Q: What is the target, and where does the binder sit?

A: It is a bacterial protein containing a tetracycline repressor-like C-terminal domain. A 66-residue minibinder lies across a largely hydrophobic patch of its helices and loops, bordered by charged side chains. All structures and binding effects described here are inferred by computation rather than observed.

Q: Here is the target: MGTTFLAVGEPPRGFWLRDGILELWLRFLALHVEDPVEDESLATQIHNQWLLASRGFFNGCVPDGISEAVSSTEGERIVRDAIHSLLKVLRESPAQLSKDVLNAMGFCGGAFTADIQTWRLVEVSEAVIDLLDGKIGSTASDTSFMPGCGPAR

And here is the starting binder: MLAEIMGYSKPEAKFLIRERAWEQKRKLGVKKKVDDDALYQYLKERKDDPDQTFDSAVAEFVRTLQ

Backbone model:
């Protein structure tokens, strides 16, 4: 069971995420990058990075690529637009996403054994937007806030 | 199979549809944008066709974009 520090900026600010929820979130996010017209576009590069990161091969070091992507104005726009597009769909989704749907998408880290509460993905999405907006100042030493982890306070 | 996928909620079905459409675009070398609402309707109209699978219906739609 692993966690990855999702961070942006110098010095890095961010928060820890459980690898499973981060991988799922990145798979959904990759599907919400605007369909590229050009094979070599920045959008295609970001999309491919998120698909790779979502495969479940990485333990504690999921390579989300978000810090690099948001280093340019275009990359930040692409990331923000994908998150907002995903949020729109998540807010229209059932309260739980069926494990059968998620398992049909395929993750190398193993099958989901229970439905996933949709709010977990909404919370991750909103937390990343807040991070990009400069509202989150936590560092890797701050392990008390883990978006999408649930009500286990 | 196709009927089963189209039996999930629309947002859930669209995640599967988006992923399969992207795979078919890559396989077929298609660069045009897929309208996933149009694809969703295409699949819904064919969900009970005994000669269609999820893969074949999506591939058929993507081929029209070539």

Each trial mutates the parent, meaning the best binder so far. What does K25E do?

A: K25, in helix 2, forms a salt bridge with target D35. Predicted affinity decreases sharply. No reliable pose emerges, plausibly because glutamate turns attraction to the aspartate into repulsion.

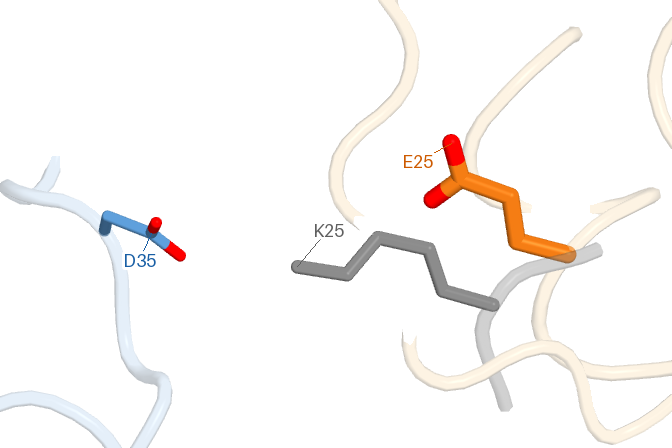
K25E beside target D35, with the old side chain gray, the new one orange and target residues blue. Throughout, dashed lines are the polar contacts of just the one model drawn; only those that persist from model to model count as bonds in the text.

Q: What about F15L?

A: F15, in helix 2, rests against target F28, L86 and V89. The mutation is predicted to be deleterious, and the binder's placement becomes uncertain. In this parent, leucine may be too small to fill that hydrophobic space.

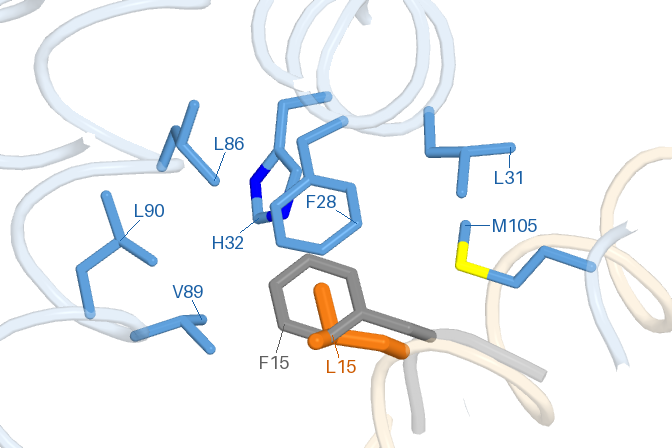
F15L among target F28, L31, H32, L86 and V89.

Q: And Y8Q together with F15L?

A: Besides F15, this replaces a loop tyrosine that touches target V101. Predicted binding is greatly reduced, with no dependable pose. The pair fares worse than F15L alone, suggesting that the tyrosine helps support this parent's interface.

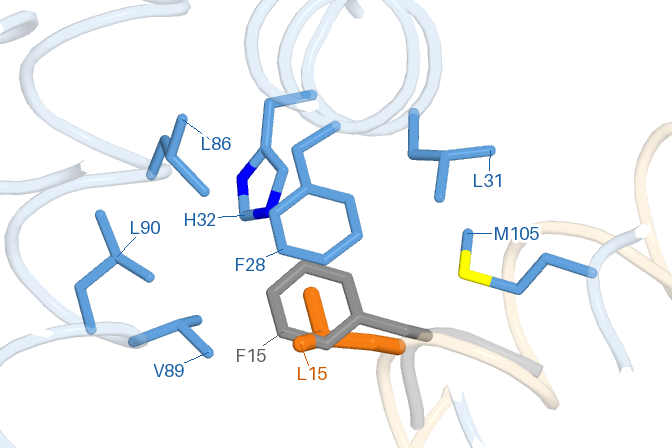
F15L, from the paired mutations, near target F28, L86 and V89.

Q: What happens with P11K?

A: P11, early in helix 2, contacts target S93. Lysine is predicted to be highly damaging. No clear pose is available to explain why, though the rigid proline may help shape the start of the helix.

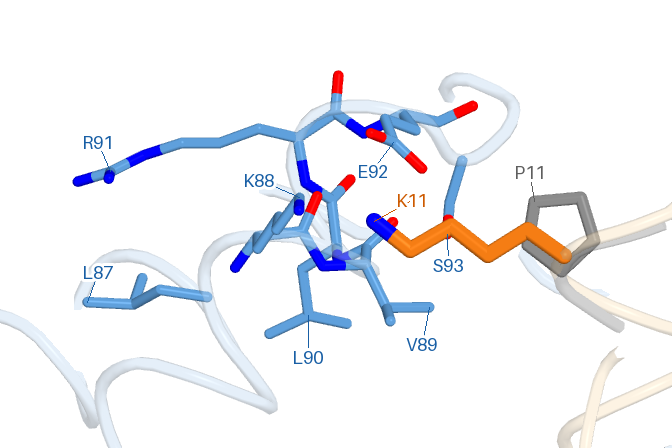
P11K laid onto the parent's pose, near target V89, L90 and S93.

Q: How do E12I and K25R fare together?

A: Both lie in helix 2. E12 touches target L97 and V101 and hydrogen-bonds to the S98 backbone, while K25 pairs with target D35. Predicted affinity increases, and this becomes the parent.

The pose shifts: I12 meets target S93 and A95, and R25 keeps the salt bridge. Binder M1 reaches target A104, and binder E4 hydrogen-bonds to target S98 and touches V101. Binder Y8, S9 and F15 lose their contacts with target V101, P94 and V89, respectively. The new seating may suit the surface better, but neither mutation can be credited alone.

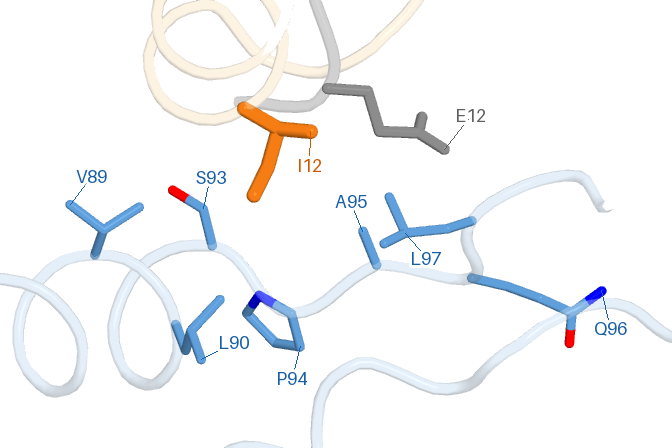
E12I near target S93, A95 and L97.

Q: On that parent, what does K31Q do?

A: K31, in a binder loop, only grazes target V37 and E38. Predicted binding is much reduced, and the pose is unresolved. Such faint contacts do not explain this, although longer-range attraction to the acidic target loop may matter.

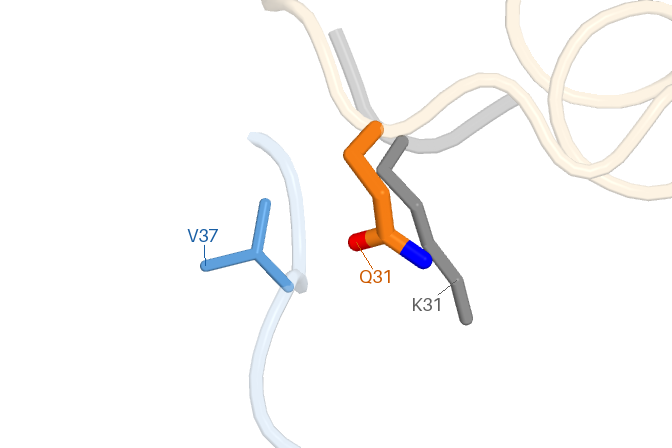
K31Q beside target V37.

Q: What about I5M with R18E?

A: I5, in helix 1, touches target V101. R18, in helix 2, lies against target L31 and hydrogen-bonds to its backbone. The pair is predicted to be strongly deleterious, leaving no trustworthy pose. Glutamate cannot donate that hydrogen bond, and methionine may fit differently, but their effects cannot be separated.

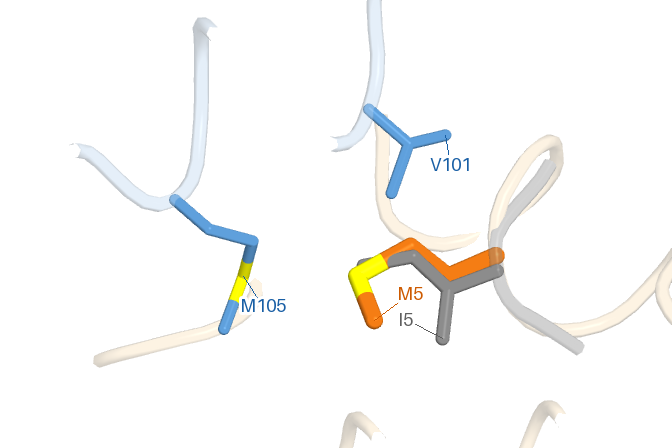
I5M near target V101 and M105.

Q: What follows from L16A?

A: L16, in helix 2, nestles against target M105 and F107. Predicted affinity decreases steeply. The binder has no settled placement, probably because alanine leaves a gap between hydrophobic surfaces.

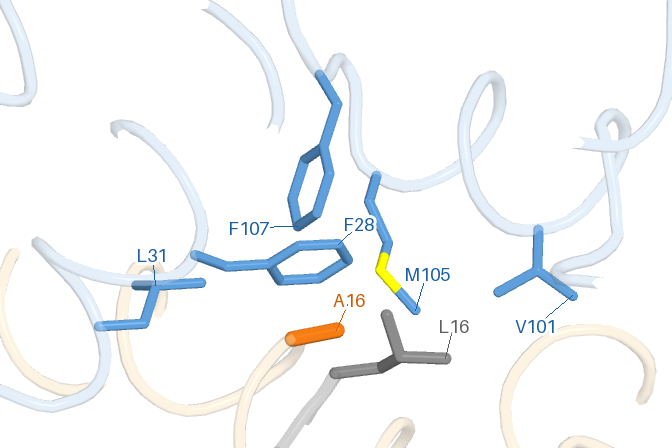
L16A among target F28, M105 and F107.

Q: And E19Y with K33R?

A: E19, in helix 2, forms a salt bridge with target R27 and touches L31 and F107. K33, in a binder loop, brushes target D35 and V37. Together they are predicted to be neutral, so the parent stays.

Y19 lies against target R27, L51 and M105, and R33 against target D35. Nearby contacts rearrange, with binder L16 trading target F107 for V101, and binder R20 moving its hydrogen bond from the backbone of target M105 to that of A104. New packing may offset the lost salt bridge, though neither mutation is isolated.

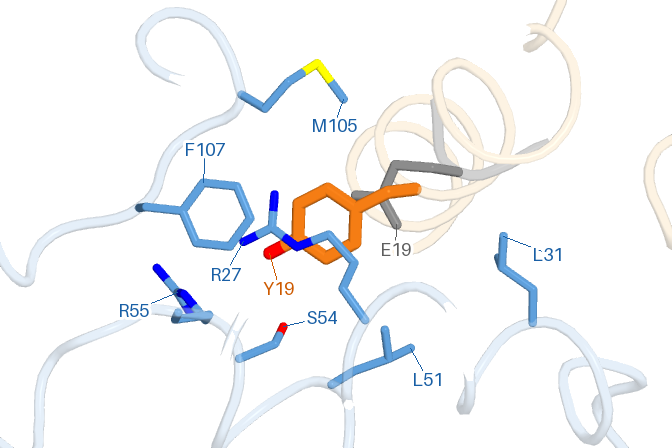
E19Y near target R27, L51 and M105.

Q: What does F54A do?

A: F54, in helix 4, contacts target M105. The mutation is predicted to be severely damaging, and no convincing pose remains. The ring may both cover the methionine and brace the binder's own fold.

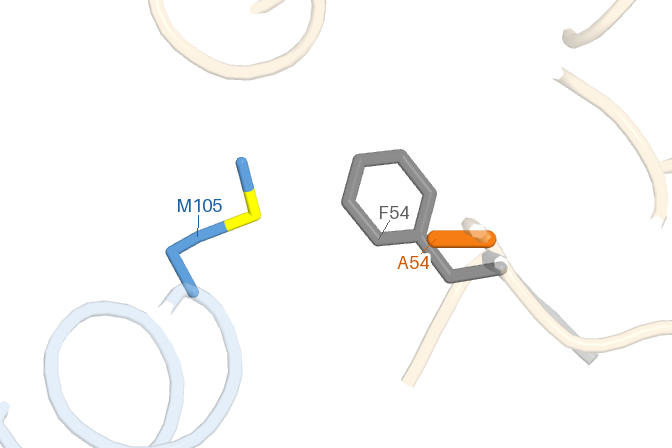
F54A beside target M105.

Q: How does Y8K fare?

A: In this parent, loop residue Y8 leans on target L97 and hydrogen-bonds to the S98 backbone. Predicted binding is heavily reduced. The pose is uncertain, but a positive charge may be poorly suited to a spot beside leucine.

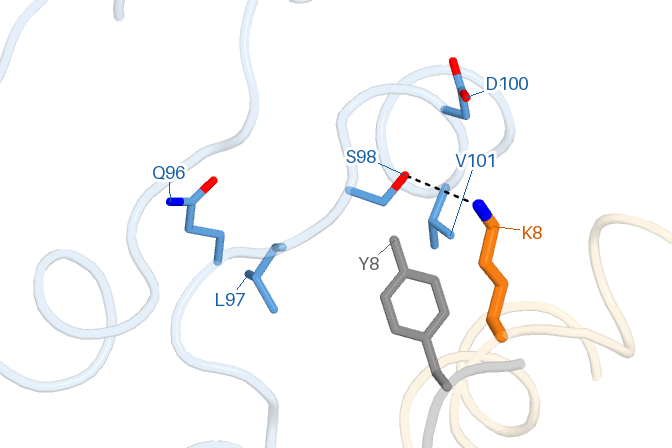
Y8K near target L97, S98 and V101.

Q: What about R18F?

A: R18 has both side-chain contact and a backbone hydrogen bond with target L31. Predicted affinity decreases. F18 still touches that leucine but cannot form the bond, which is the likely cost. Binder W22 also loses target P36, and gains elsewhere, including a salt bridge from binder E23 to target R27, apparently do not compensate.

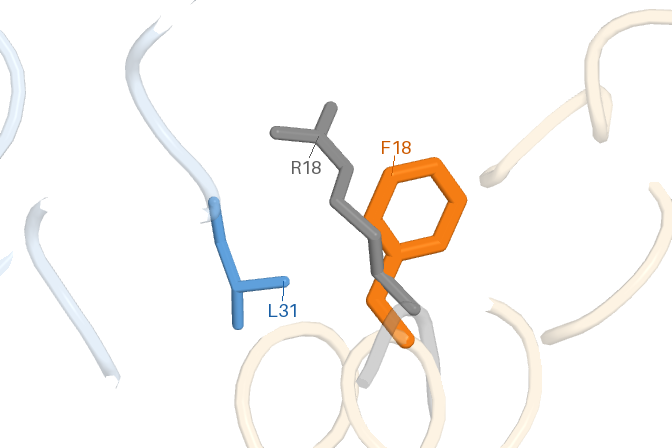
R18F beside target L31.

Q: And Y8Q by itself?

A: Y8 engages target L97 and the S98 backbone. Glutamine is predicted to be deleterious here. Q8 only skims target S98 and V101, and binder E4 loses its hydrogen bond to S98, so this edge of the interface probably loosens.

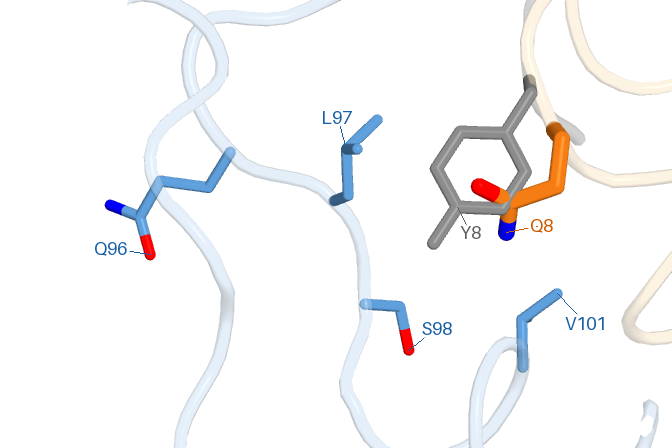
Y8Q near target Q96, L97, S98 and V101.

Q: What happens with E19D?

A: E19 pairs with target R27 while touching L31 and F107. Predicted binding is improved, and the mutation is carried forward. D19 keeps those contacts, and binder F15 regains target V89. The shorter acid may let helix 2 settle more snugly without sacrificing the salt bridge.

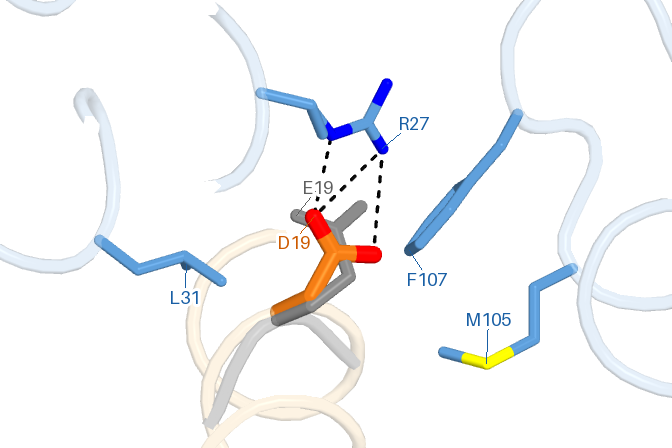
E19D among target R27, L31, M105 and F107.

Q: What does F15L do in this parent?

A: F15 now touches target F28, H32, L86 and V89. Leucine is predicted to be advantageous and joins the parent. L15 contacts target F28, L31 and H32, giving up L86 and V89. The same mutation lowers predicted affinity in the starting binder, so the intervening mutations probably reposition the helix to suit a smaller side chain.

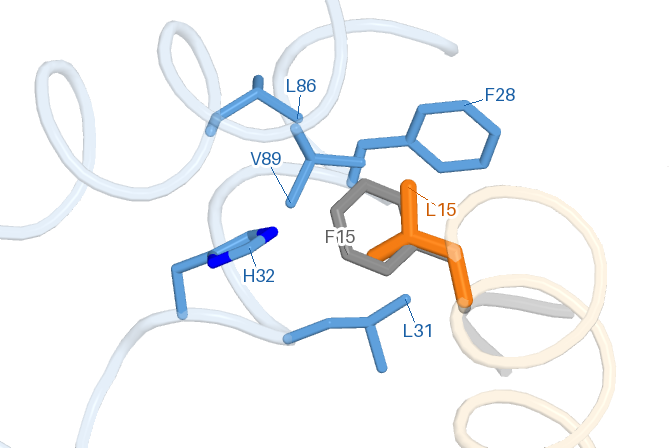
F15L among target F28, L31, H32, L86 and V89.

Q: What about L16P?

A: L16 now sits against target F28, M105 and F107. Predicted affinity decreases greatly, without a credible pose. Proline likely disrupts helix 2 as well as removing the hydrophobic bulk that alanine also lacks.

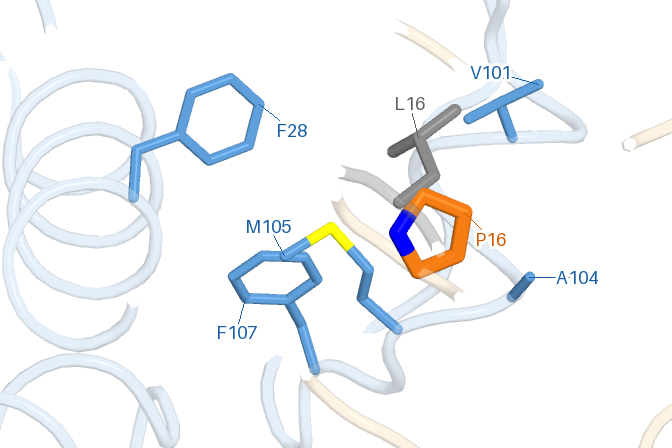
L16P near target F28, M105 and F107.

Q: How does Y8Q fare on the current parent?

A: Y8 still contacts target L97 and bonds to the S98 backbone. Predicted binding is essentially unchanged, and the parent keeps tyrosine. Q8 now hydrogen-bonds to the backbone of target Q96, which may make up for the lost contacts.

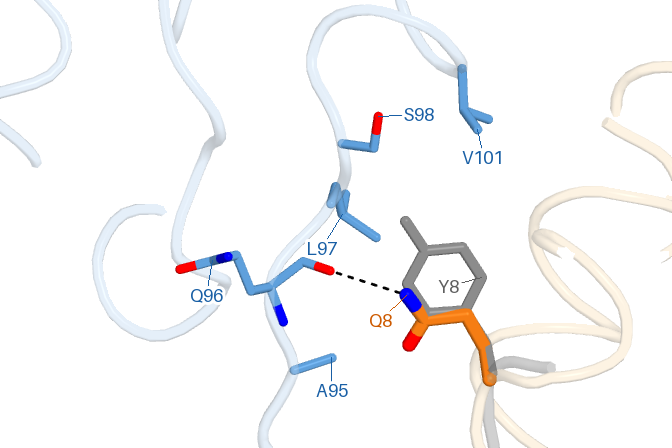
Y8Q beside target Q96, L97 and S98.

Q: And R18A?

A: R18 retains its packing and backbone hydrogen bond with target L31. Alanine is predicted to be damaging. A18 still touches that leucine, while binder D19 loses contact with it and other nearby contacts are gained. As with phenylalanine, the missing hydrogen bond is the likely cause.

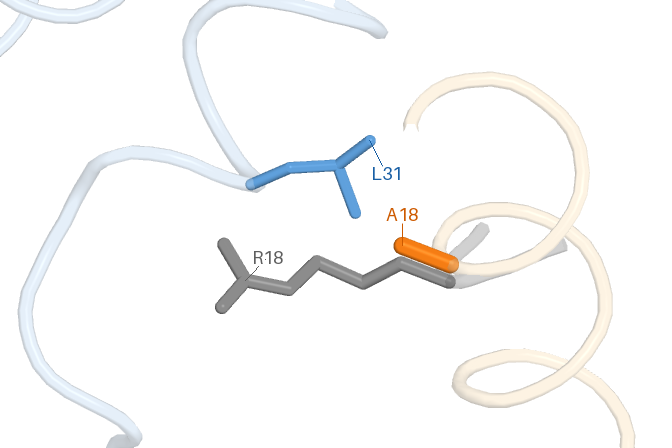
R18A beside target L31.

Q: What does Y42F do?

A: Y42, in helix 3, has no persistent contact with the target. The mutation is predicted to be neutral and is not kept. F42 makes no lasting contact either, so the hydroxyl appears dispensable.

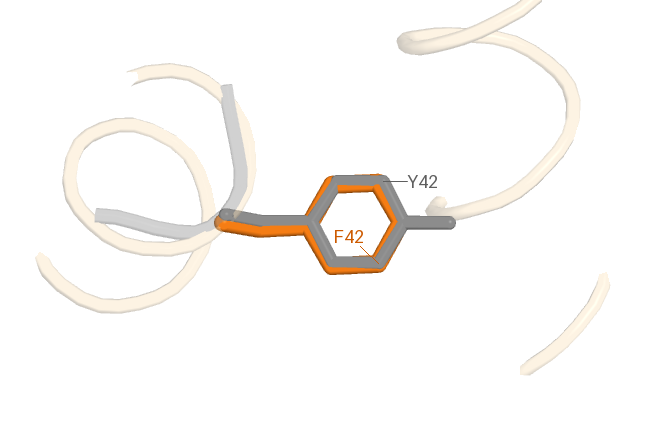
Y42F, with no target residue close enough to be drawn.

Q: Which design is best overall?

A: The one carrying E12I, F15L, E19D and K25R. Its predicted binding is greatly improved over the start, and its interface is modelled with confidence.

Its sequence is: MLAEIMGYSKPIAKLLIRDRAWEQRRKLGVKKKVDDDALYQYLKERKDDPDQTFDSAVAEFVRTLQ

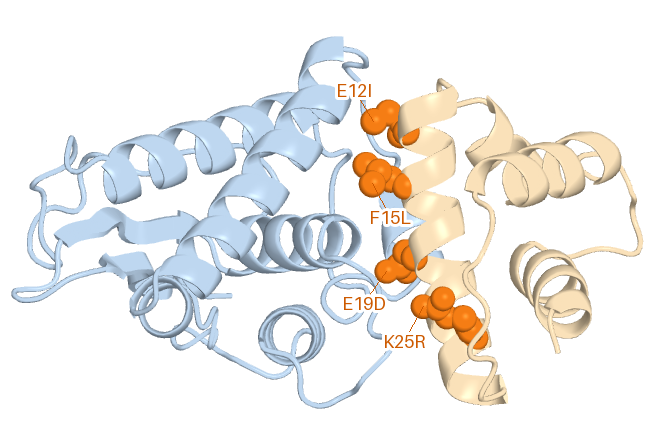
The final complex, with the target pale blue, the binder pale orange and side chains that differ from the start as orange spheres.

Q: What does this target want from a binder?

A: The predictions favor a hydrophobic center carried by helix 2. Binder L16 covers target F28, M105 and F107, with binder F54 also meeting M105. Position 15 needs a hydrophobic side chain facing target F28 and H32, its preferred size depending on the surrounding mutations. Binder P11 and I12 lie by target S93, although I12 is assessed only alongside R25.

Around that center, the predictions favor polar anchors: arginine at 18 for the backbone of target L31, aspartate at 19 for target R27, and a positive side chain at 25 for target D35. Position 8 suits a residue that can hydrogen-bond to the target backbone around Q96 to S98, with tyrosine more dependable than glutamine.

They disfavor alanine at 16 or 54, proline at 16, lysine at 8 or 11, glutamate at 25, glutamine at 31, and losing the hydrogen bond at 18. Because a mutation's predicted effect can reverse between parents, a rejected one is worth revisiting once its neighbors change.